# Interface edits in a nanobody designed against a mycobacterial DUF732 protein

The target is a DUF732 domain-containing protein from Mycobacterium.

Target sequence: MALLAIGYAPAPAAHADATENLLSAVAQARAGTSCGALRPNPVVDQVAAKINQSTQDYMEHRATQTPLYDPLTGLKILGYGGSKASLLQGASTSDADSIKALILQGYNKIPDCTFADIGANMQQNERTGYWLTAVVLAGP

Starting nanobody, numbered sequentially like the target: QVQLVESGGGLVQPGRSLRLSCAASGYTGRIFSMAWYRQAPGKQRELVASILEIGVPEYADSVKGRFTISRDNGKNTVYLQMNSLKPEDTAVYYCNVDDDDYWGQGTQVTVSS

This is the structural model for those sequences.
């Protein structure tokens, strides 16, 4: 198993700063609730990224299957120990508006105190200019 | 039982507008993609527009700028606003869900002077 840094360079559409902004926005929304903070989790990040990539593959006609919707299956495969998960998504031609769309979609999930962990991913589809946001909330 | 019911077609003069609707019923899960296809006599069915659950649209080149696709996820309903209609838009319009091979009966759009 050779893990070469050159082979793991992110695609030009993947944007780490945008993903950090998404994570920060959800954390701020969570802080306004009665719940404890969500813990960023690399396994949960990987699931969010896989979901976003599957959406892009479908948009670009590289896949005939619909994108991944069920975050719990991916979490279990990657060894996450909890049994609860929810997927939040957004899309817009503006990164900020894509984040806003996700936050609005998540109005009743972000205050659910049974979620303990979070993963996030943002990617921009180069052909259309759309920013795709994915957040996975996970818990025991 | 899943059903796709298209409506809103008709006979209109060039330059006018129509709005198509398609309600999808009988689906128990998420519908990822909703789309409009059209088929003119003697031609193959072609994609007109599609829209993802998250709201990202795509359009055939021949309709960009004239047609707008939208959906209401709460009603599992997709719409096609067709402006500046041309005779070459004449076809039976079909909606489709998740690129499945199930099709409704379609709705006829005829653009003629």
């Amino acid at each position: 198993m050779a893990l070469l840094a050159i082979g793991y360079a992110p695609a030009p559409a993947a944007h780490a700063d945008a993903t950090e902004n998404l994570l920060s926005a959800v954390a701020q929304a969570r802080a306004g609730t009665s719940c404890g903070a969500l813990r960023p989790n690399p396994v949960v990040d990987q699931v969010a990224a896989k979901i976003n990539q599957s959406t892009q593959d479908y948009m670009e006609h590289r896949a005939t299957q619909t994108p991944l919707y069920d975050p719990l299956t991916g979490l279990k495969i990657l060894g996450y120990g909890g049994s609860k998960a929810s997927l939040l998504q957004g899309a817009s031609t503006s990164d900020a508006d894509s984040i806003k769309a996700l936050i609005l979609q998540g109005y009743n999930k972000i205050p659910d105190c049974t979620f303990a962990d979070i993963g996030a991913n943002m990617q921009q589809n180069e052909r259309t200019g759309y920013w795709l946001t994915a957040v996975v909330l996970a818990g025991p | 039982q899943v059903q796709l019911v298209e409506s809103g077609g008709g006979l209109v003069q060039p330059g006018r507008s129509l709005r198509l609707s398609c309600a999808a019923s009988g689906y128990t899960g998420r519908i990822f993609s909703m789309a409009w296809y059209r088929q003119a006599p003697g031609k193959q069915r072609e994609l007109v527009a599609s829209i993802l659950e998250i709201g990202v649209p795509e359009y055939a080149d021949s309709v960009k700028g004239r047609f707008t696709i939208s959906r209401d996820n709460g009603k599992n309903t997709v719409y096609l606003q067709m402006n500046s209609l041309k005779p070459e838009d004449t076809a039976v319009y079909y909606c489709n869900v998740d690129d499945d091979d199930y099709w409704g009966q379609g709705t006829q759009v005829t653009v003629s002077s």

All structures and binding effects reported here are computed, not measured in experiments.

## 1. I31F, S33H, D98N and D99Q

In the binder's CDR1, I31 has no steady contact and S33 lies against target Y58. In CDR3, D98 touches target T66 and D99 hydrogen-bonds to Y58. Following these edits, the complex is predicted to be more stable, and the variant becomes the parent sequence.

Each position keeps its contacts, and F31 remains unengaged. Removing negative charge or enlarging residue 33 may help, but no edit can be credited alone.

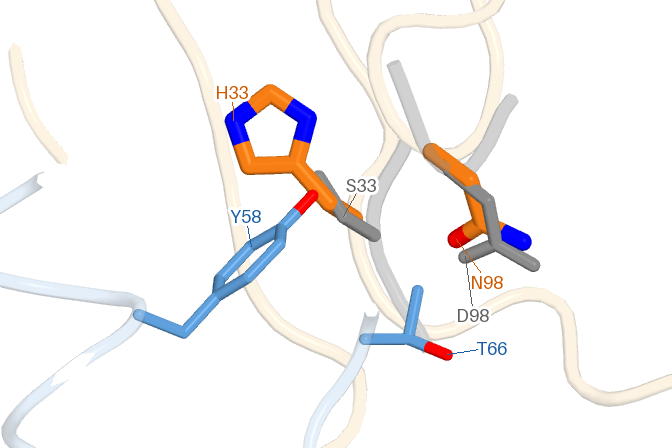
D98N and S33H are shown with target Y58 and T66, with old side chains gray, new ones orange and target residues blue. Here and below, any dashes link polar atoms that lie close in one sampled model; a bond that most other predictions lack is treated as absent in the text.

## 2. F32Y

Binder F32, in CDR1, rests against target Y58, T66 and P67. The modeled edit, F32Y, appears to impair binding and is not retained.

The pose shifts, and Y32 instead contacts and hydrogen-bonds to target Y69. Binder H33 and S50 gain hydrogen bonds to Y58, but R30 loses target Y69 and Q89, and L52 loses M59. The rearranged interface probably fails to repay these losses.

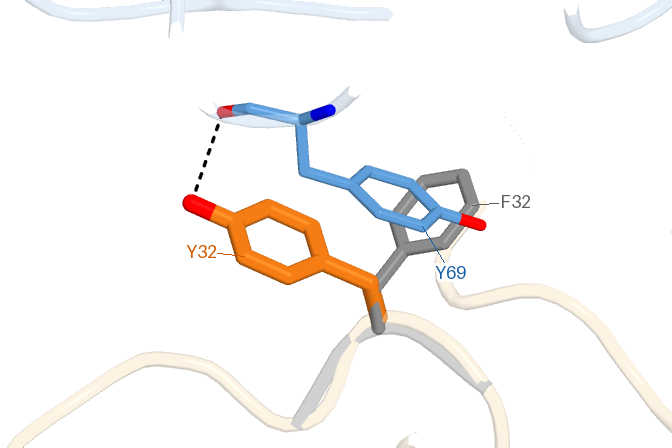
F32Y is shown with target Y69, with the old binder laid onto the new pose.

## 3. Q99I

Binder Q99 hydrogen-bonds to target Y58. The predicted interaction suffers greatly with Q99I, and the parent sequence stands.

I99 only grazes Y58, although binder V56 gains contact with target M59. Isoleucine's side chain cannot hydrogen-bond, which likely explains the loss.

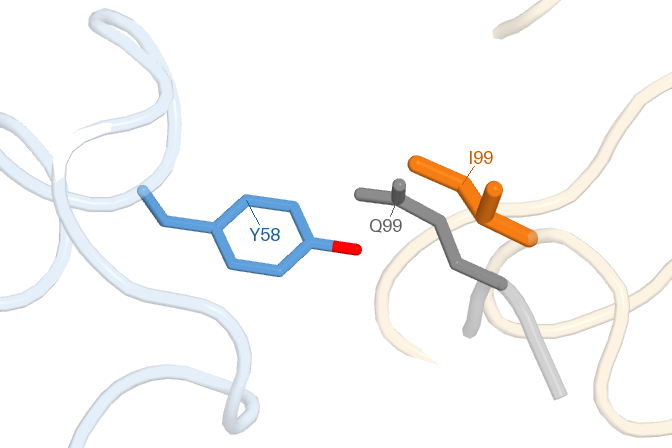
Q99I is shown with target Y58.

## 4. P57K

Binder P57, in CDR2, lies against target Y130, a strand residue. P57K is predicted to favor binding strongly and enters the parent sequence.

K57 hydrogen-bonds to Y130 through its own backbone. Elsewhere, binder V56 reaches target M59, binder E58 touches T128, and the N98 backbone bonds to target Y58. Proline lacks an amide hydrogen and restricts the chain, so its removal may matter more than the added charge.

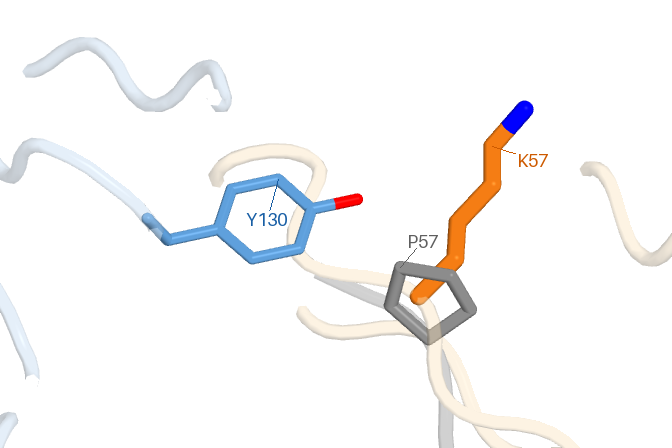
P57K is shown with target Y130.

## 5. F32V

F32V replaces the binder ring that contacts target Y58, T66 and P67. Predicted affinity is much lower than for the parent sequence, which is kept.

V32 touches T66 and Y69 in a shifted pose. Binder R30 trades target P67, Y69 and Q89 for a hydrogen bond to the L87 backbone, and new H33 contacts do not compensate. Valine is probably too small to span the Y58 helix and the neighboring loop.

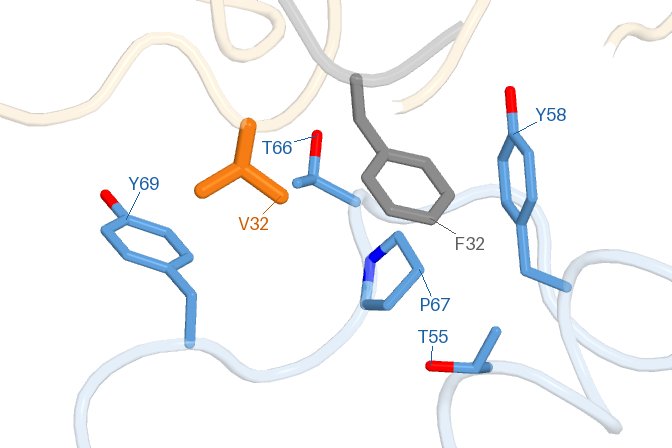
F32V is shown with target T55, Y58, T66, P67 and Y69.

## 6. N98W

Binder N98 touches target T66 and bonds through its backbone to Y58. Following N98W, the modeled complex is much less stable, and the edit is dropped.

W98 still touches T66, but the pose shifts and the Y58 bond disappears. Binder F32 loses T66, and R30 loses its bonds to target P67 and Q89. The bulky indole probably displaces CDR1.

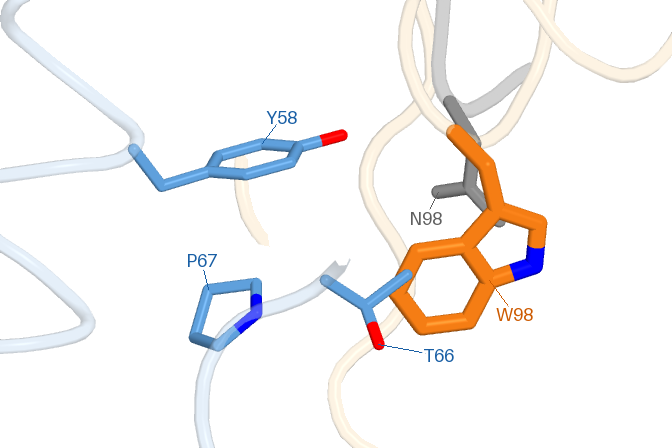
N98W is shown with target Y58, T66 and P67.

## 7. F32I, H33K, L52V and K57R

Binder F32 contacts target Y58, T66 and P67, while H33 touches Y58, L52 touches M59, and K57 bonds to Y130. Modeled together, these edits appear to impair binding severely, and none is kept.

The variant has no reliable placement, so its contacts cannot be read. Losing the F32 ring is a plausible contributor, given F32V, but is not isolated here.

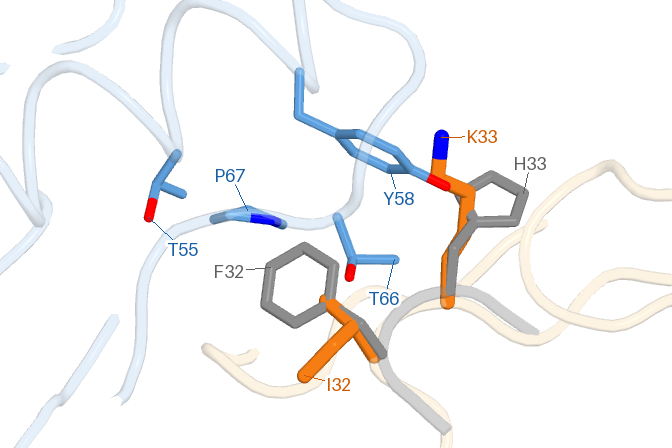
F32I and H33K are shown with target T55, Y58, T66 and P67, with the variant laid onto the earlier design's pose.

## 8. R30Y, F32I, K57I and Q99N

Binder R30, in CDR1, touches target Y69 and hydrogen-bonds to Q89 and the P67 backbone. F32 and Q99 engage Y58, and K57 engages Y130. The predicted interaction with this variant suffers greatly, leaving the parent sequence unchanged.

The binding geometry is again uncertain. F32I is common to both unplaced variants, but the other edits may also contribute.

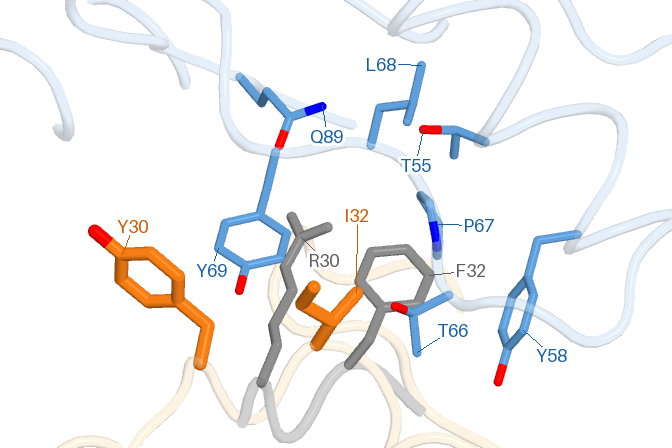
R30Y and F32I are shown with target residues including Y58, P67, Y69 and Q89.

## 9. L52F

Binder L52, in CDR2, rests against M59 on a target helix. L52F is predicted to disfavor binding strongly and is discarded.

F52 touches both Y58 and M59, while binder E58 loses target T128. These contacts do not readily explain so large a loss, although the rigid ring may crowd the helix.

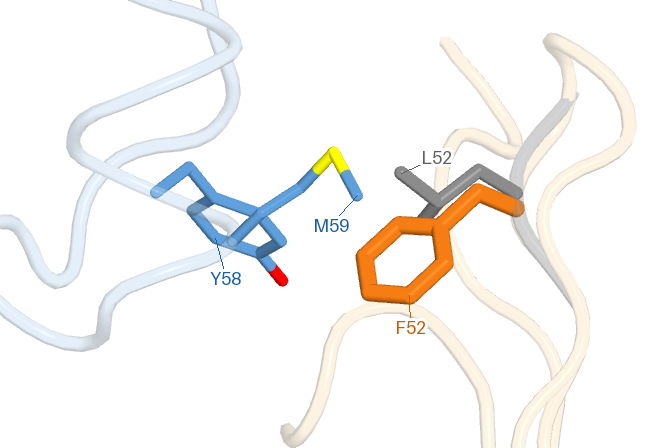
L52F is shown with target Y58 and M59.

## 10. I54V

Binder I54, in CDR2, lies against target strand residues Q89 and A91. Predicted affinity is lower with I54V, so isoleucine stays.

V54 keeps the same partners. With one less carbon, it probably covers this surface less completely.

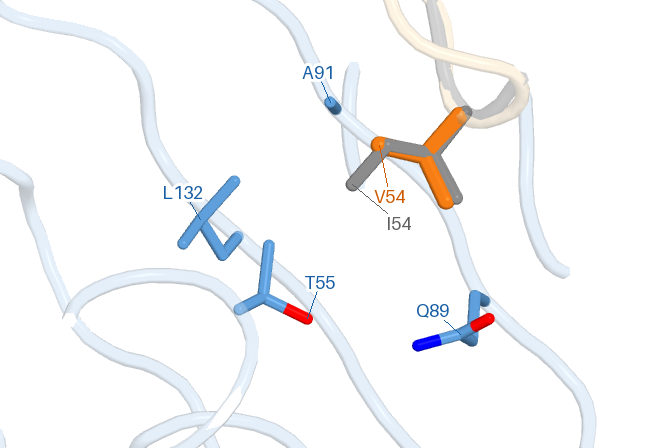
I54V is shown with target T55, Q89, A91 and L132.

## 11. Q99R

Binder Q99 reaches the target through its hydrogen bond to Y58. Following Q99R, the complex is predicted to be more stable, and the edit joins the parent sequence.

R99 lies against Y58 and target loop residue H61, hydrogen-bonding to H61 and the Y58 backbone. Arginine's length and hydrogen-bond donors likely let it bridge the helix and loop.

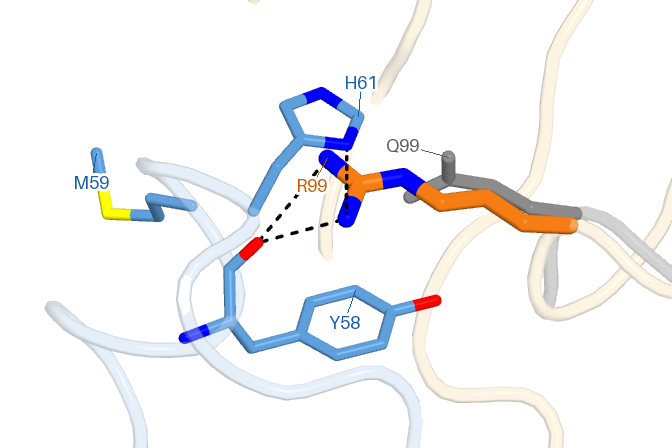
Q99R is shown with target Y58, M59 and H61.

## 12. K57S

Binder K57 bonds to target Y130 through its backbone. In the model, K57S appears to leave binding about the same, and lysine is retained.

S57 preserves the backbone bond and adds a further hydrogen bond to Y130. The tolerance of such different side chains suggests that the backbone supplies most of the benefit.

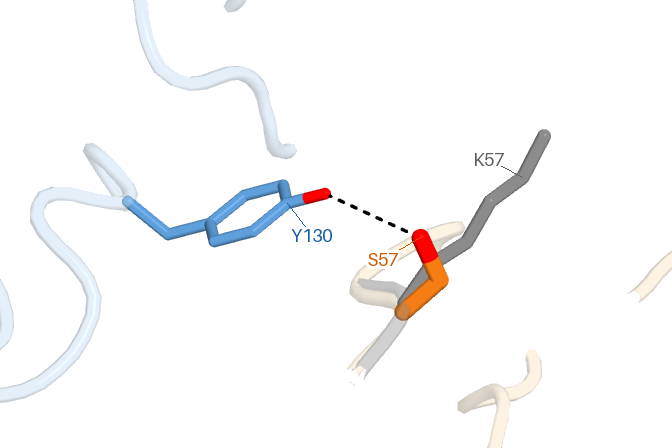
K57S is shown with target Y130.

## 13. R30E, V56I, K57P and N98E

Binder R30 contacts target Y69 and Q89, V56 touches M59 and Y130, K57 bonds to Y130, and N98 engages Y58 and T66. The predicted interaction suffers greatly with these edits, and none is carried forward.

E30 has no steady contact, P57 scarcely reaches Y130, E98 loses the Y58 bond, and binder E58 loses T128. I56 gains target A91 and F32 gains Y69. Restoring proline probably contributes, given P57K, but the new acidic residues may share the cost.

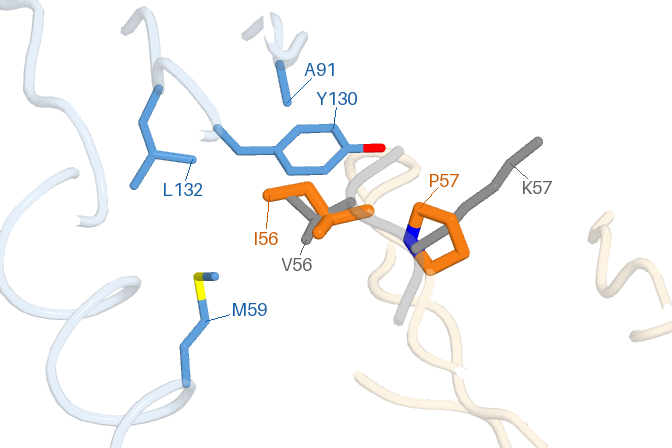
V56I and K57P are shown with target M59, A91, Y130 and L132.

## 14. F32Y with K57 and R99

Binder F32 still contacts target Y58, T66 and P67. In this parent sequence, F32Y has a roughly neutral predicted influence on binding and is not adopted.

Y32 keeps all these partners, although binder R30 loses its bond to target Q89, and N98 its bond to Y58. Unlike in variant 2, the pose holds, perhaps because K57 and R99 now steady it.

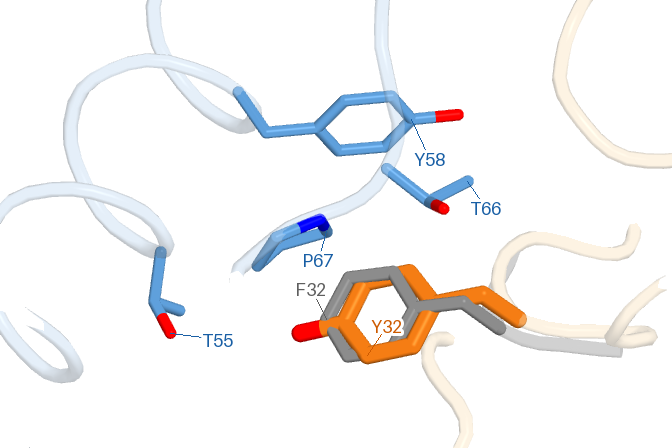
F32Y is shown with target T55, Y58, T66 and P67.

## 15. R99I

Binder R99 contacts and hydrogen-bonds to target Y58 and H61. With R99I, predicted affinity is much lower than for the parent sequence, which is kept.

I99 touches only Y58, without hydrogen bonding, and binder N98 also loses its Y58 bond. As with Q99I, nonpolar contact seems a poor substitute for polar bonding here.

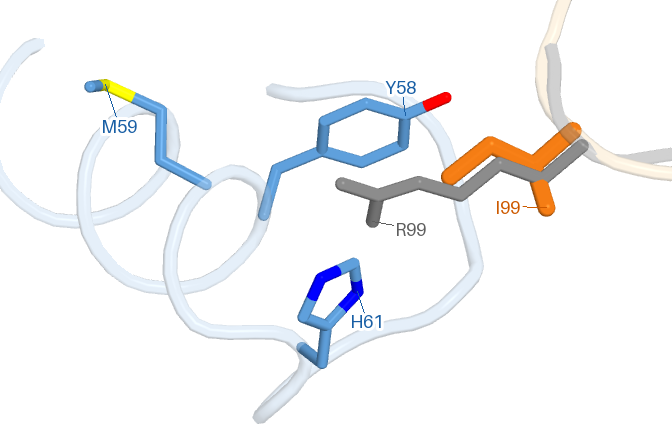
R99I is shown with target Y58, M59 and H61.

## Final design and target preferences

The best design is variant 11, which differs from the start by I31F, S33H, P57K, D98N and D99R. Its predicted binding is much stronger, and its interface is modeled with confidence.

Final sequence: QVQLVESGGGLVQPGRSLRLSCAASGYTGRFFHMAWYRQAPGKQRELVASILEIGVKEYADSVKGRFTISRDNGKNTVYLQMNSLKPEDTAVYYCNVNRDDYWGQGTQVTVSS

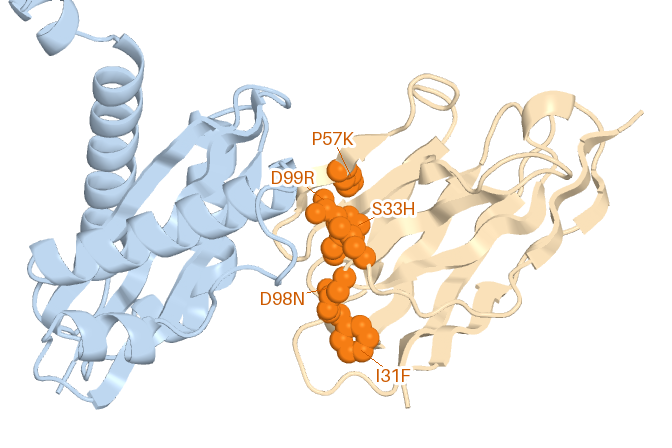
The whole final complex is shown with the target pale blue, the binder pale orange and side chains that differ from the start as orange spheres.

The predictions favor a binder that surrounds target Y58 and extends to the strands bearing Q89, A91 and Y130. Binder position 32 calls for an aromatic ring against Y58, T66 and P67, with phenylalanine more dependable than tyrosine. Position 99 calls for a long hydrogen-bond donor, with arginine reaching both Y58 and H61. Position 57 needs a backbone able to bond to Y130, which lysine and serine both provide. Leucine at 52 suits target M59, and isoleucine at 54 suits Q89 and A91.

Binder R30, H33, V56 and E58 complete the interface, the last through a salt bridge to target R127, but none is edited alone. The predictions disfavor proline at 57, isoleucine at 99, smaller aliphatic side chains at 32 and 54, and bulky rings at 52 and 98.